Q: A glutamine sits on a helix of the antitoxin StbD, just past two tyrosines. What does a nanobody need to bind around it?

The target is: MANSFTARRQASLDQAERTGRANYHVAVSSRRTSSGTVPTLKVTRLSDERVIYPFQGHADMPFFENAQAAEDYAQAYGLQLVDGDIAVPE

The starting nanobody, numbered sequentially rather than by an antibody scheme, is: QVQLQESGGGLVQPGGSLRLSCAASGFTSSIEIMNWVRQAPGEGREWVSSILLDGGKTYYADSVKGRFTIARDNVKNTLYLLMDSLKSDDTAVYYCARPGYSRYSGRNWFDSWGQGTQVTVSS

Structure prediction before any mutation:
């Protein structure tokens, strides 16, 4: 019993190391405004709980016609941020 | 470090057309989004267009929809903005940009915006 719990924990850690992306949480959503639908995004690095996004000086999010377009943008941006952090970690 | 160089701007009459180019180099990670952004004198930055490199979906601000086309040359890693039916309100410095992350990208990403290319539409 104890060994299976330890083995699951070790496998989870191995997977995070192999993929790199599993070390991150990308939360995407959107918000309707009078100017359109704006994406919302939070990217967290799980190993040290560092917030990768938002960050000081980030670009403004564009306005989109609907929630799907906004969330597609936020998802793509979140992946870009994750891959960037994997390549050049803070 | 990432370097972006815009070109193709100029002086054009209302109703005219231009093609802006953005050459990109120095990337250390994959690029999922590229943007065109513009800034008119005395105004803040205005988002113009985006392209999602995965799948090639494109998005446009309402002010340019139907007149501007964002495109990418996959072979040359070059981003374009084809601008048709230009109006005086389109006068601005145009930048291509990749959004980044602040602590490291604040130095490199802040420099990811080139010097821009001036578009002037005048009668």
């Amino acid at each position: 019993m104890a060994n299976s719990f330890t083995a699951r924990r070790q496998a989870s850690l191995d997977q995070a190391e192999r993929t790199g992306r599993a070390n991150y949480h990308v939360a995407v959503s959107s918000r309707r405004t009078s100017s359109g639908t704006v994406p919302t995004l939070k990217v967290t690095r799980l190993s040290d709980e560092r917030v990768i996004y938002p960050f000081q000086g980030h670009a403004d999010m564009p306005f989109f016609e609907n929630a799907q377009a906004a969330e597609d943008y936020a998802q793509a941006y979140g992946l870009q941020l994750v891959d960037g952090d994997i390549a050049v970690p803070e | 470090q990432v370097q972006l160089q815009e070109s193709g701007g100029g002086l054009v009459q209302p109703g005219g057309s231009l093609r802006l180019s953005c050459a990109a180099s120095g990337f250390t990670s994959s690029i999922e989004i590229m943007n065109w952004v513009r800034q008119a004198p005395g105004e803040g930055r205005e988002w113009v267009s985006s392209i999602l490199l995965d799948g090639g979906k494109t998005y446009y601000a309402d002010s340019v929809k139907g007149r501007f086309t964002i495109a990418r040359d996959n072979v040359k890693n070059t981003l374009y903005l084809l601008m048709d039916s230009l109006k005086s309100d389109d006068t601005a410095v145009y930048y291509c940009a990749r959004p980044g992350y602040s602590r490291y990208s604040g130095r490199n990403w802040f420099d990811s915006w080139g010097q821009g290319t001036q578009v002037t539409v005048s009668s």

A: We can follow mutations made step by step, each on the running best. All structures and outcomes are computed, not measured, with each effect read from a comparison of predicted interfaces. The starting design has no reliable pose.

Q: What does I33V + Y101I do?

A: Predicted affinity rises sharply, and both mutations enter the running best. A definite pose appears: Val33 in CDR1 lies against the target's Tyr73, Ala76 and Tyr77, with a backbone hydrogen bond to its Gln80. Ile101 in CDR3 rests on that same glutamine. Compact nonpolar side chains seem to suit this helix, though neither mutation can take the credit alone.

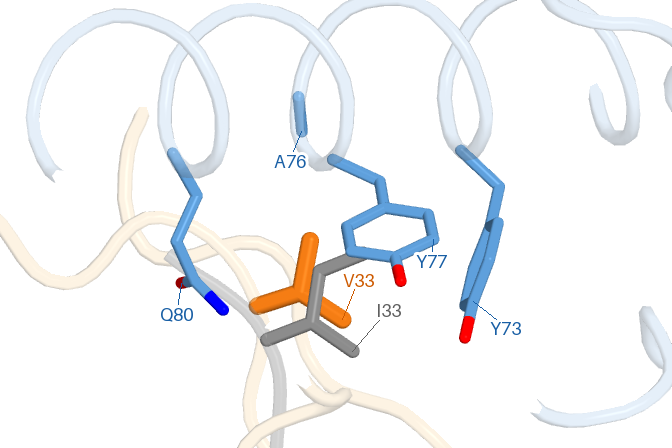
I33V beside target Tyr73, Ala76, Tyr77 and Gln80, with the old side chain gray, the new one orange and target residues blue. Dashes in these pictures mark polar contacts in a single prediction; a bond that most other predictions lack is treated as absent in the text.

Q: And S102G + R103G, in CDR3?

A: It underperforms in silico. The binder's Ser102 only grazes the target, but Arg103 leans on target Phe55 and forms a salt bridge with Glu90. Glycine loses both interactions, which probably outweighs any relief from the target's nearby positive Arg50. The binder's Trp47 and Leu52 also lose some packing.

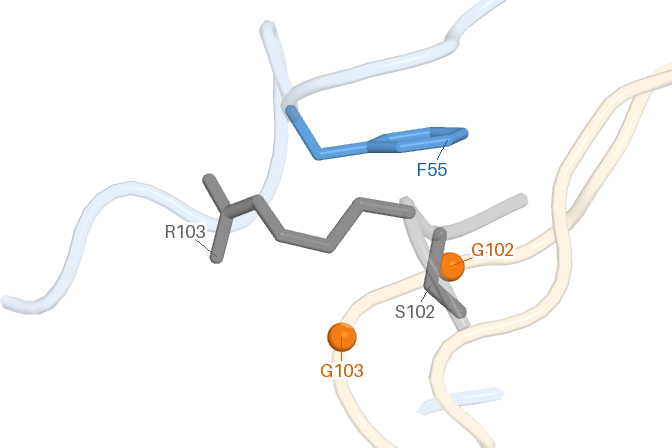
S102G + R103G near target Phe55, with the old binder laid onto the new pose.

Q: What about G100I + N108S?

A: It is far inferior by the score, with no dependable pose. In the running best, Gly100 makes a backbone hydrogen bond to target Tyr77, and Asn108 touches target Gly57. A branched isoleucine may obstruct the close approach that glycine allows.

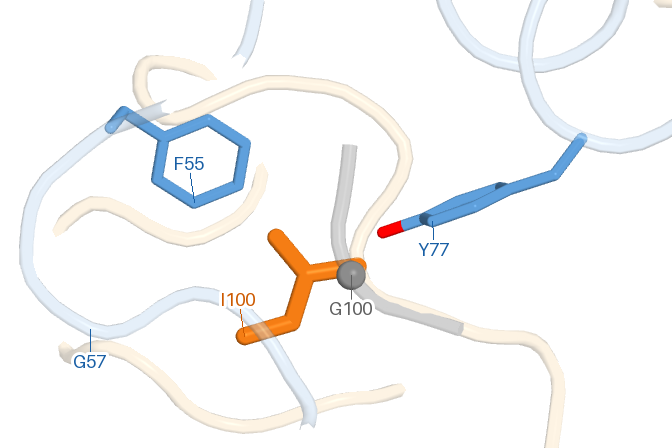
G100I with target Phe55, Gly57 and Tyr77.

Q: How does R103G + Y104S fare?

A: Predicted affinity falls. The binder's Arg103 and Tyr104 both engage target Glu90, by salt bridge and packing respectively. Gly103 merely brushes target Phe55 and Gln56, while Ser104 finds no lasting partner. The binder's Trp47 and Leu52 again lose packing, so trimming these side chains may loosen the wider interface.

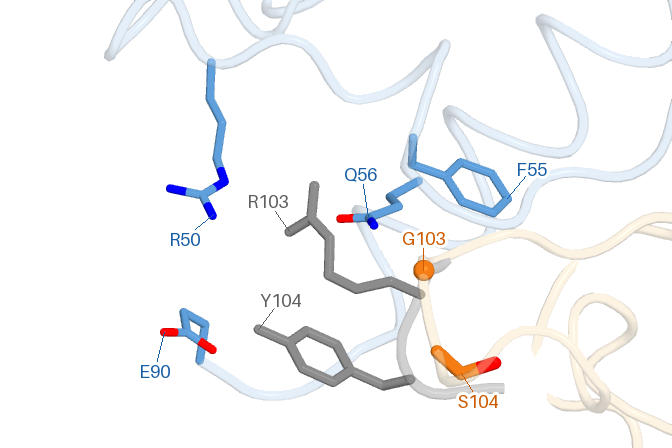
R103G + Y104S among target Arg50, Phe55, Gln56 and Glu90.

Q: And I101F + R103G?

A: It underperforms badly in silico, and the nanobody cannot be placed with confidence. Ile101's fit on target Gln80 and Arg103's salt bridge are given up together. Since the earlier Gly103 variants keep a pose, the bulky phenylalanine is the likelier cause.

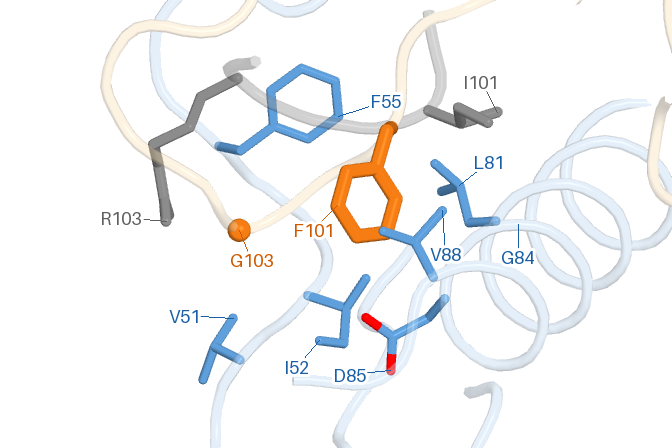
I101F + R103G with target residues including Phe55, Leu81 and Gly84.

Q: What comes of L52F + G100I?

A: Predicted affinity falls steeply, leaving the pose uncertain. Leu52 in CDR2 normally nestles against the target's Asp72, Tyr73 and Ala76, where a rigid ring may not fit. But Ile100 also appears in an earlier large loss, so Phe52 cannot be judged separately.

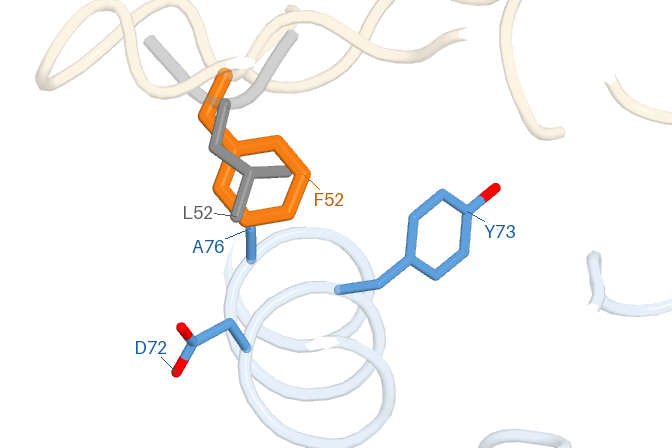
L52F beside target Asp72, Tyr73 and Ala76.

Q: What happens with Y59L + N108H?

A: By the score it is far inferior. Leu59 in CDR2 keeps the tyrosine's contacts with target Phe64 and Ala69 and adds Tyr73, while His108 only skims target Gln56 and Gly57. Elsewhere, the binder's Ser30 loses its hydrogen bond to target Asp83, and binder Glu32 and Arg98 lose some helix packing. Those distant losses may explain the drop.

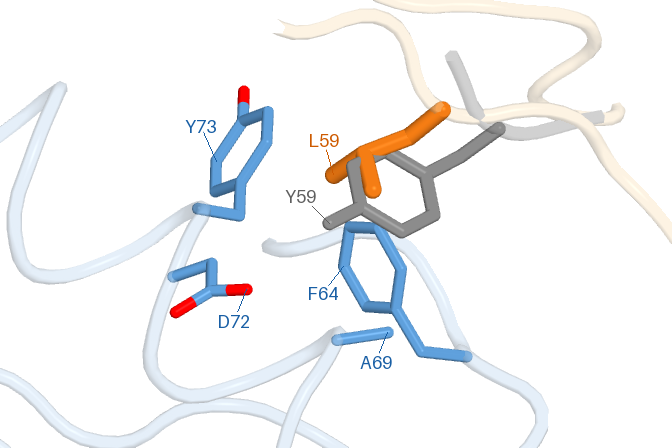
Y59L with target Phe64, Ala69, Asp72 and Tyr73.

Q: And L52W + G100P?

A: This pair underperforms heavily in silico, without a trustworthy pose. Tryptophan may be too large for Leu52's place on the helix. Proline restricts the backbone and lacks an amide hydrogen, which could upset the bond from Gly100 to target Tyr77.

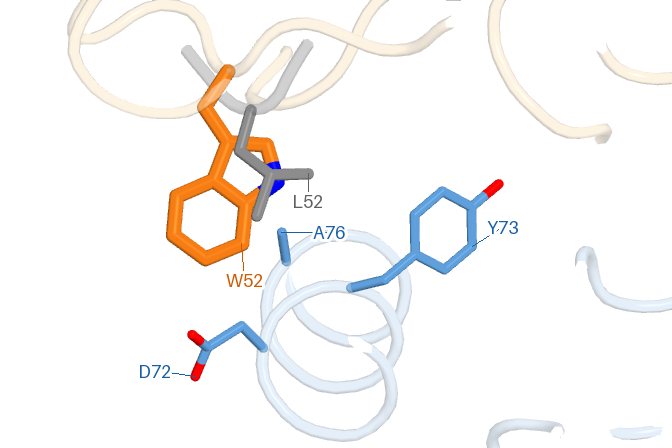
L52W beside target Asp72, Tyr73 and Ala76.

Q: What does V33E + P99L give?

A: A large fall in predicted affinity, and no settled pose. The binder's Val33 and Pro99 both rest on target Tyr77 and make backbone hydrogen bonds to Gln80. Glutamate would bring charge into a largely nonpolar patch, and losing proline may relax a useful CDR3 shape.

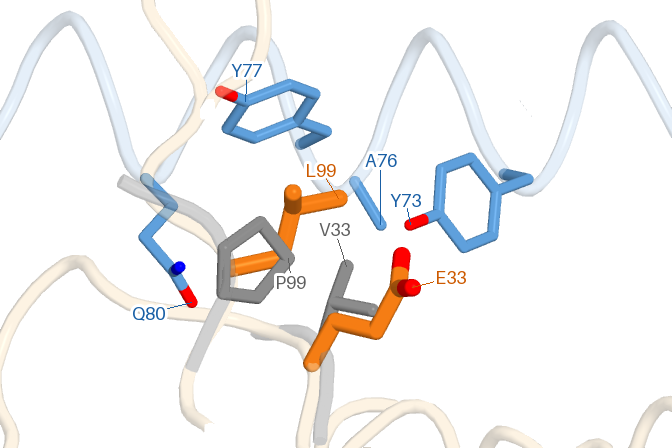
V33E + P99L laid onto the earlier design's pose, with target Tyr73, Ala76, Tyr77 and Gln80.

Q: How about V33I + Y104G?

A: It is inferior by the score. Ile33 makes the same contacts as valine, but Gly104 lets go of target Glu90, and the binder's Asn35 loses its hydrogen bond to target Tyr73. Either loss could matter. A pose survives with the original Ile33, hinting that Y101I does more to establish it in the first step.

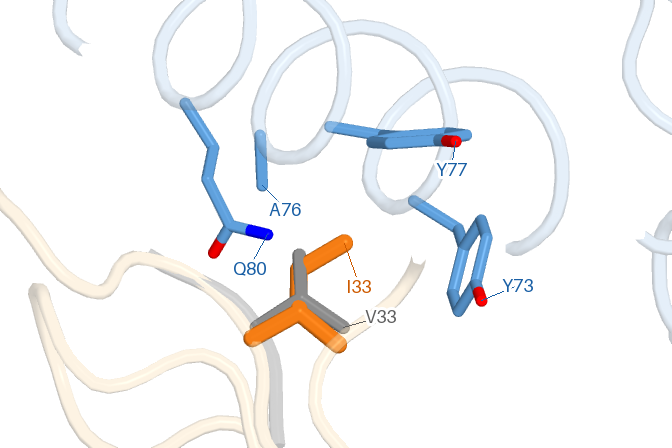
V33I against target Tyr73, Ala76, Tyr77 and Gln80.

Q: And V33W + Y59F?

A: Predicted affinity falls a long way, and no clear pose remains. Phe59 keeps the ring that meets target Phe64 and Ala69 in the running best, dropping only a hydroxyl. Tryptophan is the more drastic change and plausibly overfills Val33's seat on the helix.

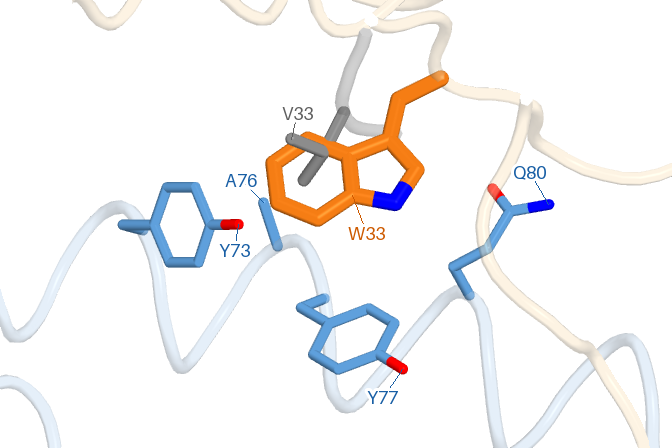
V33W with target Tyr73, Ala76, Tyr77 and Gln80.

Q: Where does S102V + N108Y lead?

A: It underperforms the running best in silico. Val102, like the serine, makes only glancing contact. Binder position 108 moves from target Gly57 to Gln56, and the binder's Trp109 comes off target Ala59. The added bulk seems to rearrange packing without enlarging it.

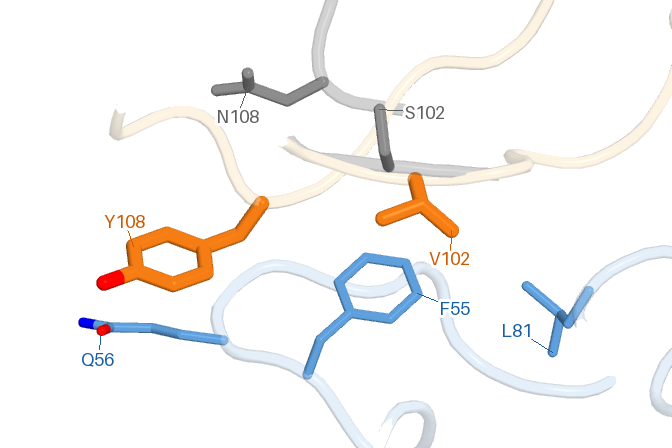
S102V + N108Y near target Phe55, Gln56 and Leu81, with the old binder laid onto the new pose.

Q: What is the effect of N35I + L52Y?

A: The variant is far inferior by the score, and its placement is unreliable. Isoleucine cannot replace the side-chain hydrogen bonding of Asn35, the CDR1 partner of target Tyr73. Binder Tyr52 also brings a ring where leucine fits, so both mutations may disturb the same target tyrosine.

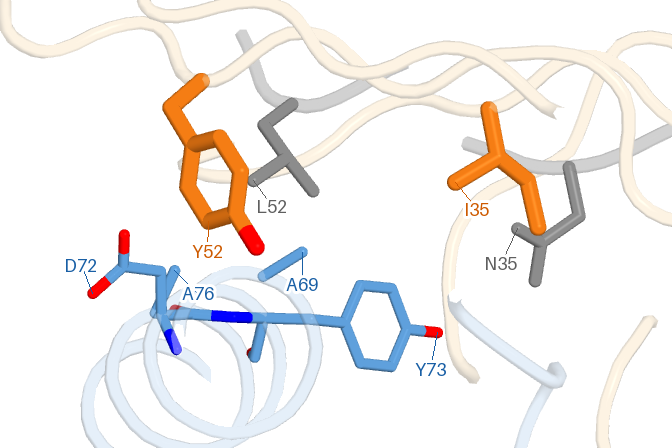
N35I + L52Y with target Ala69, Asp72, Tyr73 and Ala76.

Q: What about R98Q + N108T?

A: Predicted affinity falls. Gln98 in CDR3 keeps arginine's packing on target Gln80 and adds a hydrogen bond, while Thr108 meets target Phe55 instead of Gly57. However, the pose shifts, separating binder Trp47 from target Phe64 and binder Trp109 from target Ala59. Binder Arg103 escapes the like charge of target Arg50, but that relief and the new bond apparently do not repay the losses.

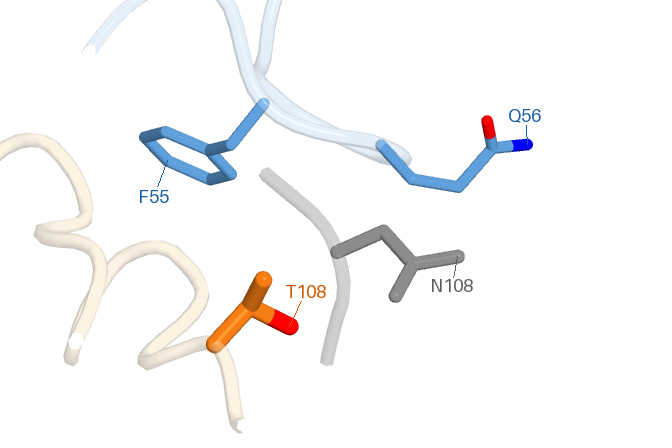
N108T near target Phe55 and Gln56, with the old binder laid onto the new pose.

Q: And L52H + K57F, both in CDR2?

A: They underperform by a wide margin in silico, and the pose becomes doubtful. The binder's Lys57 forms a salt bridge with target Asp72, which an uncharged phenylalanine cannot supply. Histidine puts a polar ring where Leu52 sits against that aspartate and target Tyr73 and Ala76. Together they probably cost CDR2 much of its hold on the helix.

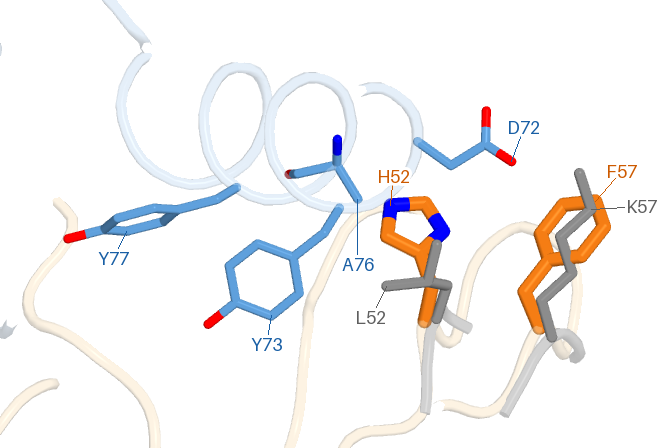
L52H + K57F laid onto the earlier design's pose, with target Asp72, Tyr73, Ala76 and Tyr77.

Q: How does E32Y + G55S fare?

A: It is superior by the score, and both mutations join the running best. Glu32 in CDR1 has a salt bridge with target Arg21, but it also lies close to the negative target Asp83. Tyr32 hydrogen-bonds to both, while keeping the packing on target Ala76, Leu79 and Gln80 and the backbone bond to Gln80. Removing the repulsion may be worth more than the salt bridge. Binder position 55 has no lasting contact as glycine or serine, though an indirect contribution cannot be excluded.

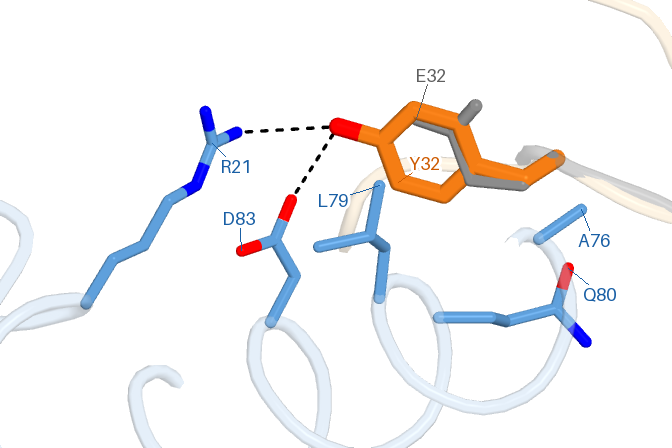
E32Y among target Arg21, Ala76, Leu79, Gln80 and Asp83.

Q: What comes of Y32L + N108G?

A: Predicted affinity rises, making this the running best. Binder Leu32 gives up the hydrogen bonds to target Arg21 and Asp83 and the contact with Ala76, but stays on Leu79 and Gln80 and retains the backbone bond. Binder Asn108 has no stable partner by this stage, and neither does the glycine. These contacts do not explain the gain. The nanobody settles in a somewhat different position, perhaps helped by a smaller side chain in CDR1 or a more flexible CDR3.

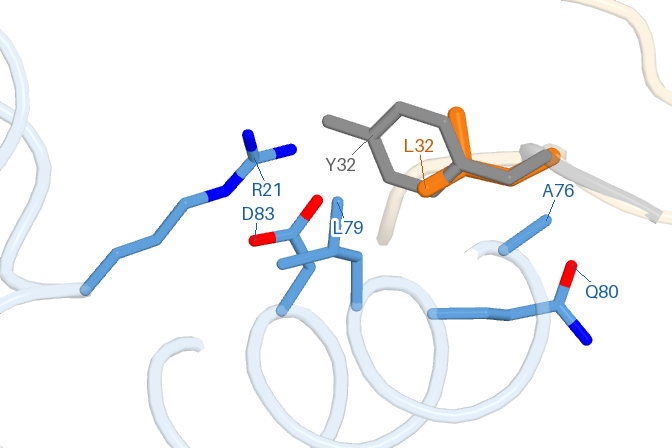
Y32L among target Arg21, Ala76, Leu79, Gln80 and Asp83.

Q: And S50E + R103Y?

A: This step underperforms severely in silico, with no convincing pose. The small Ser50 in CDR2 lies against target Tyr73, where a longer, charged glutamate may be hard to accommodate. Binder Arg103 only brushes target Glu90 in the running best, so it has little contact to lose, though a tyrosine ring could still get in the way.

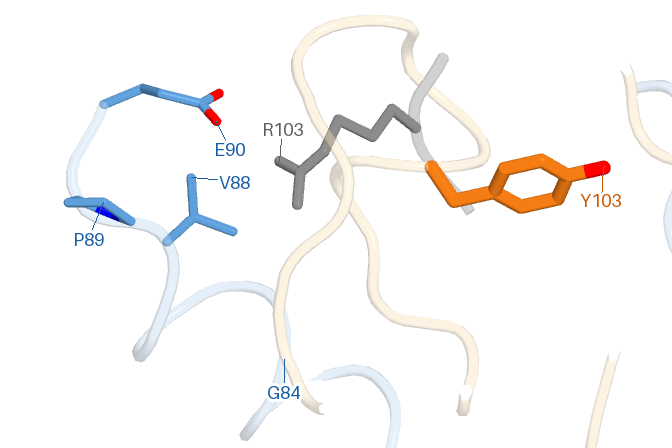
R103Y near target Gly84, Val88, Pro89 and Glu90.

Q: Which design is best overall?

A: The one carrying E32L + I33V + G55S + Y101I + N108G relative to the start. It far outperforms the starting nanobody in silico, and its interface is predicted with confidence.

Its sequence is: QVQLQESGGGLVQPGGSLRLSCAASGFTSSILVMNWVRQAPGEGREWVSSILLDSGKTYYADSVKGRFTIARDNVKNTLYLLMDSLKSDDTAVYYCARPGISRYSGRGWFDSWGQGTQVTVSS

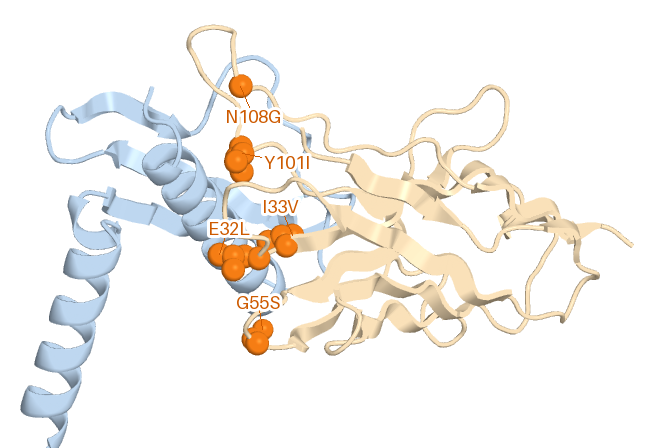
The whole final complex, with the target pale blue, the binder pale orange and the side chains that differ from the start as orange spheres.

Q: So what does this target want from a binder?

A: The predictions favor a close fit along the helix bearing target Tyr73, Ala76, Tyr77 and Gln80. The binder's Leu32, Val33 and Pro99 all make backbone hydrogen bonds to that glutamine, and its Arg98 and Ile101 pack against it. The favored side chains are uncharged at binder position 32 and compact and aliphatic at 33, 52 and 101. Proline stays at 99 and glycine at 100, where CDR3 meets target Tyr77.

Around this core, the predictions favor keeping the polar partners: binder Ser30 with target Asp83, binder Asn35 with target Tyr73, binder Lys57 and Tyr59 with target Asp72, and binder Lys65 with target Glu65. The binder's aromatic Trp47 and Tyr59 cover target Phe64, its small Ser50 fits against target Tyr73, and its Tyr104 reaches target Glu90.

They disfavor aromatic rings at binder positions 33, 52 and 101, negative charge at 33 or 50, replacing Gly100, and cutting back Arg103 or Tyr104. Because the mutations come in pairs, each of these is an inference from the overall pattern rather than an isolated effect.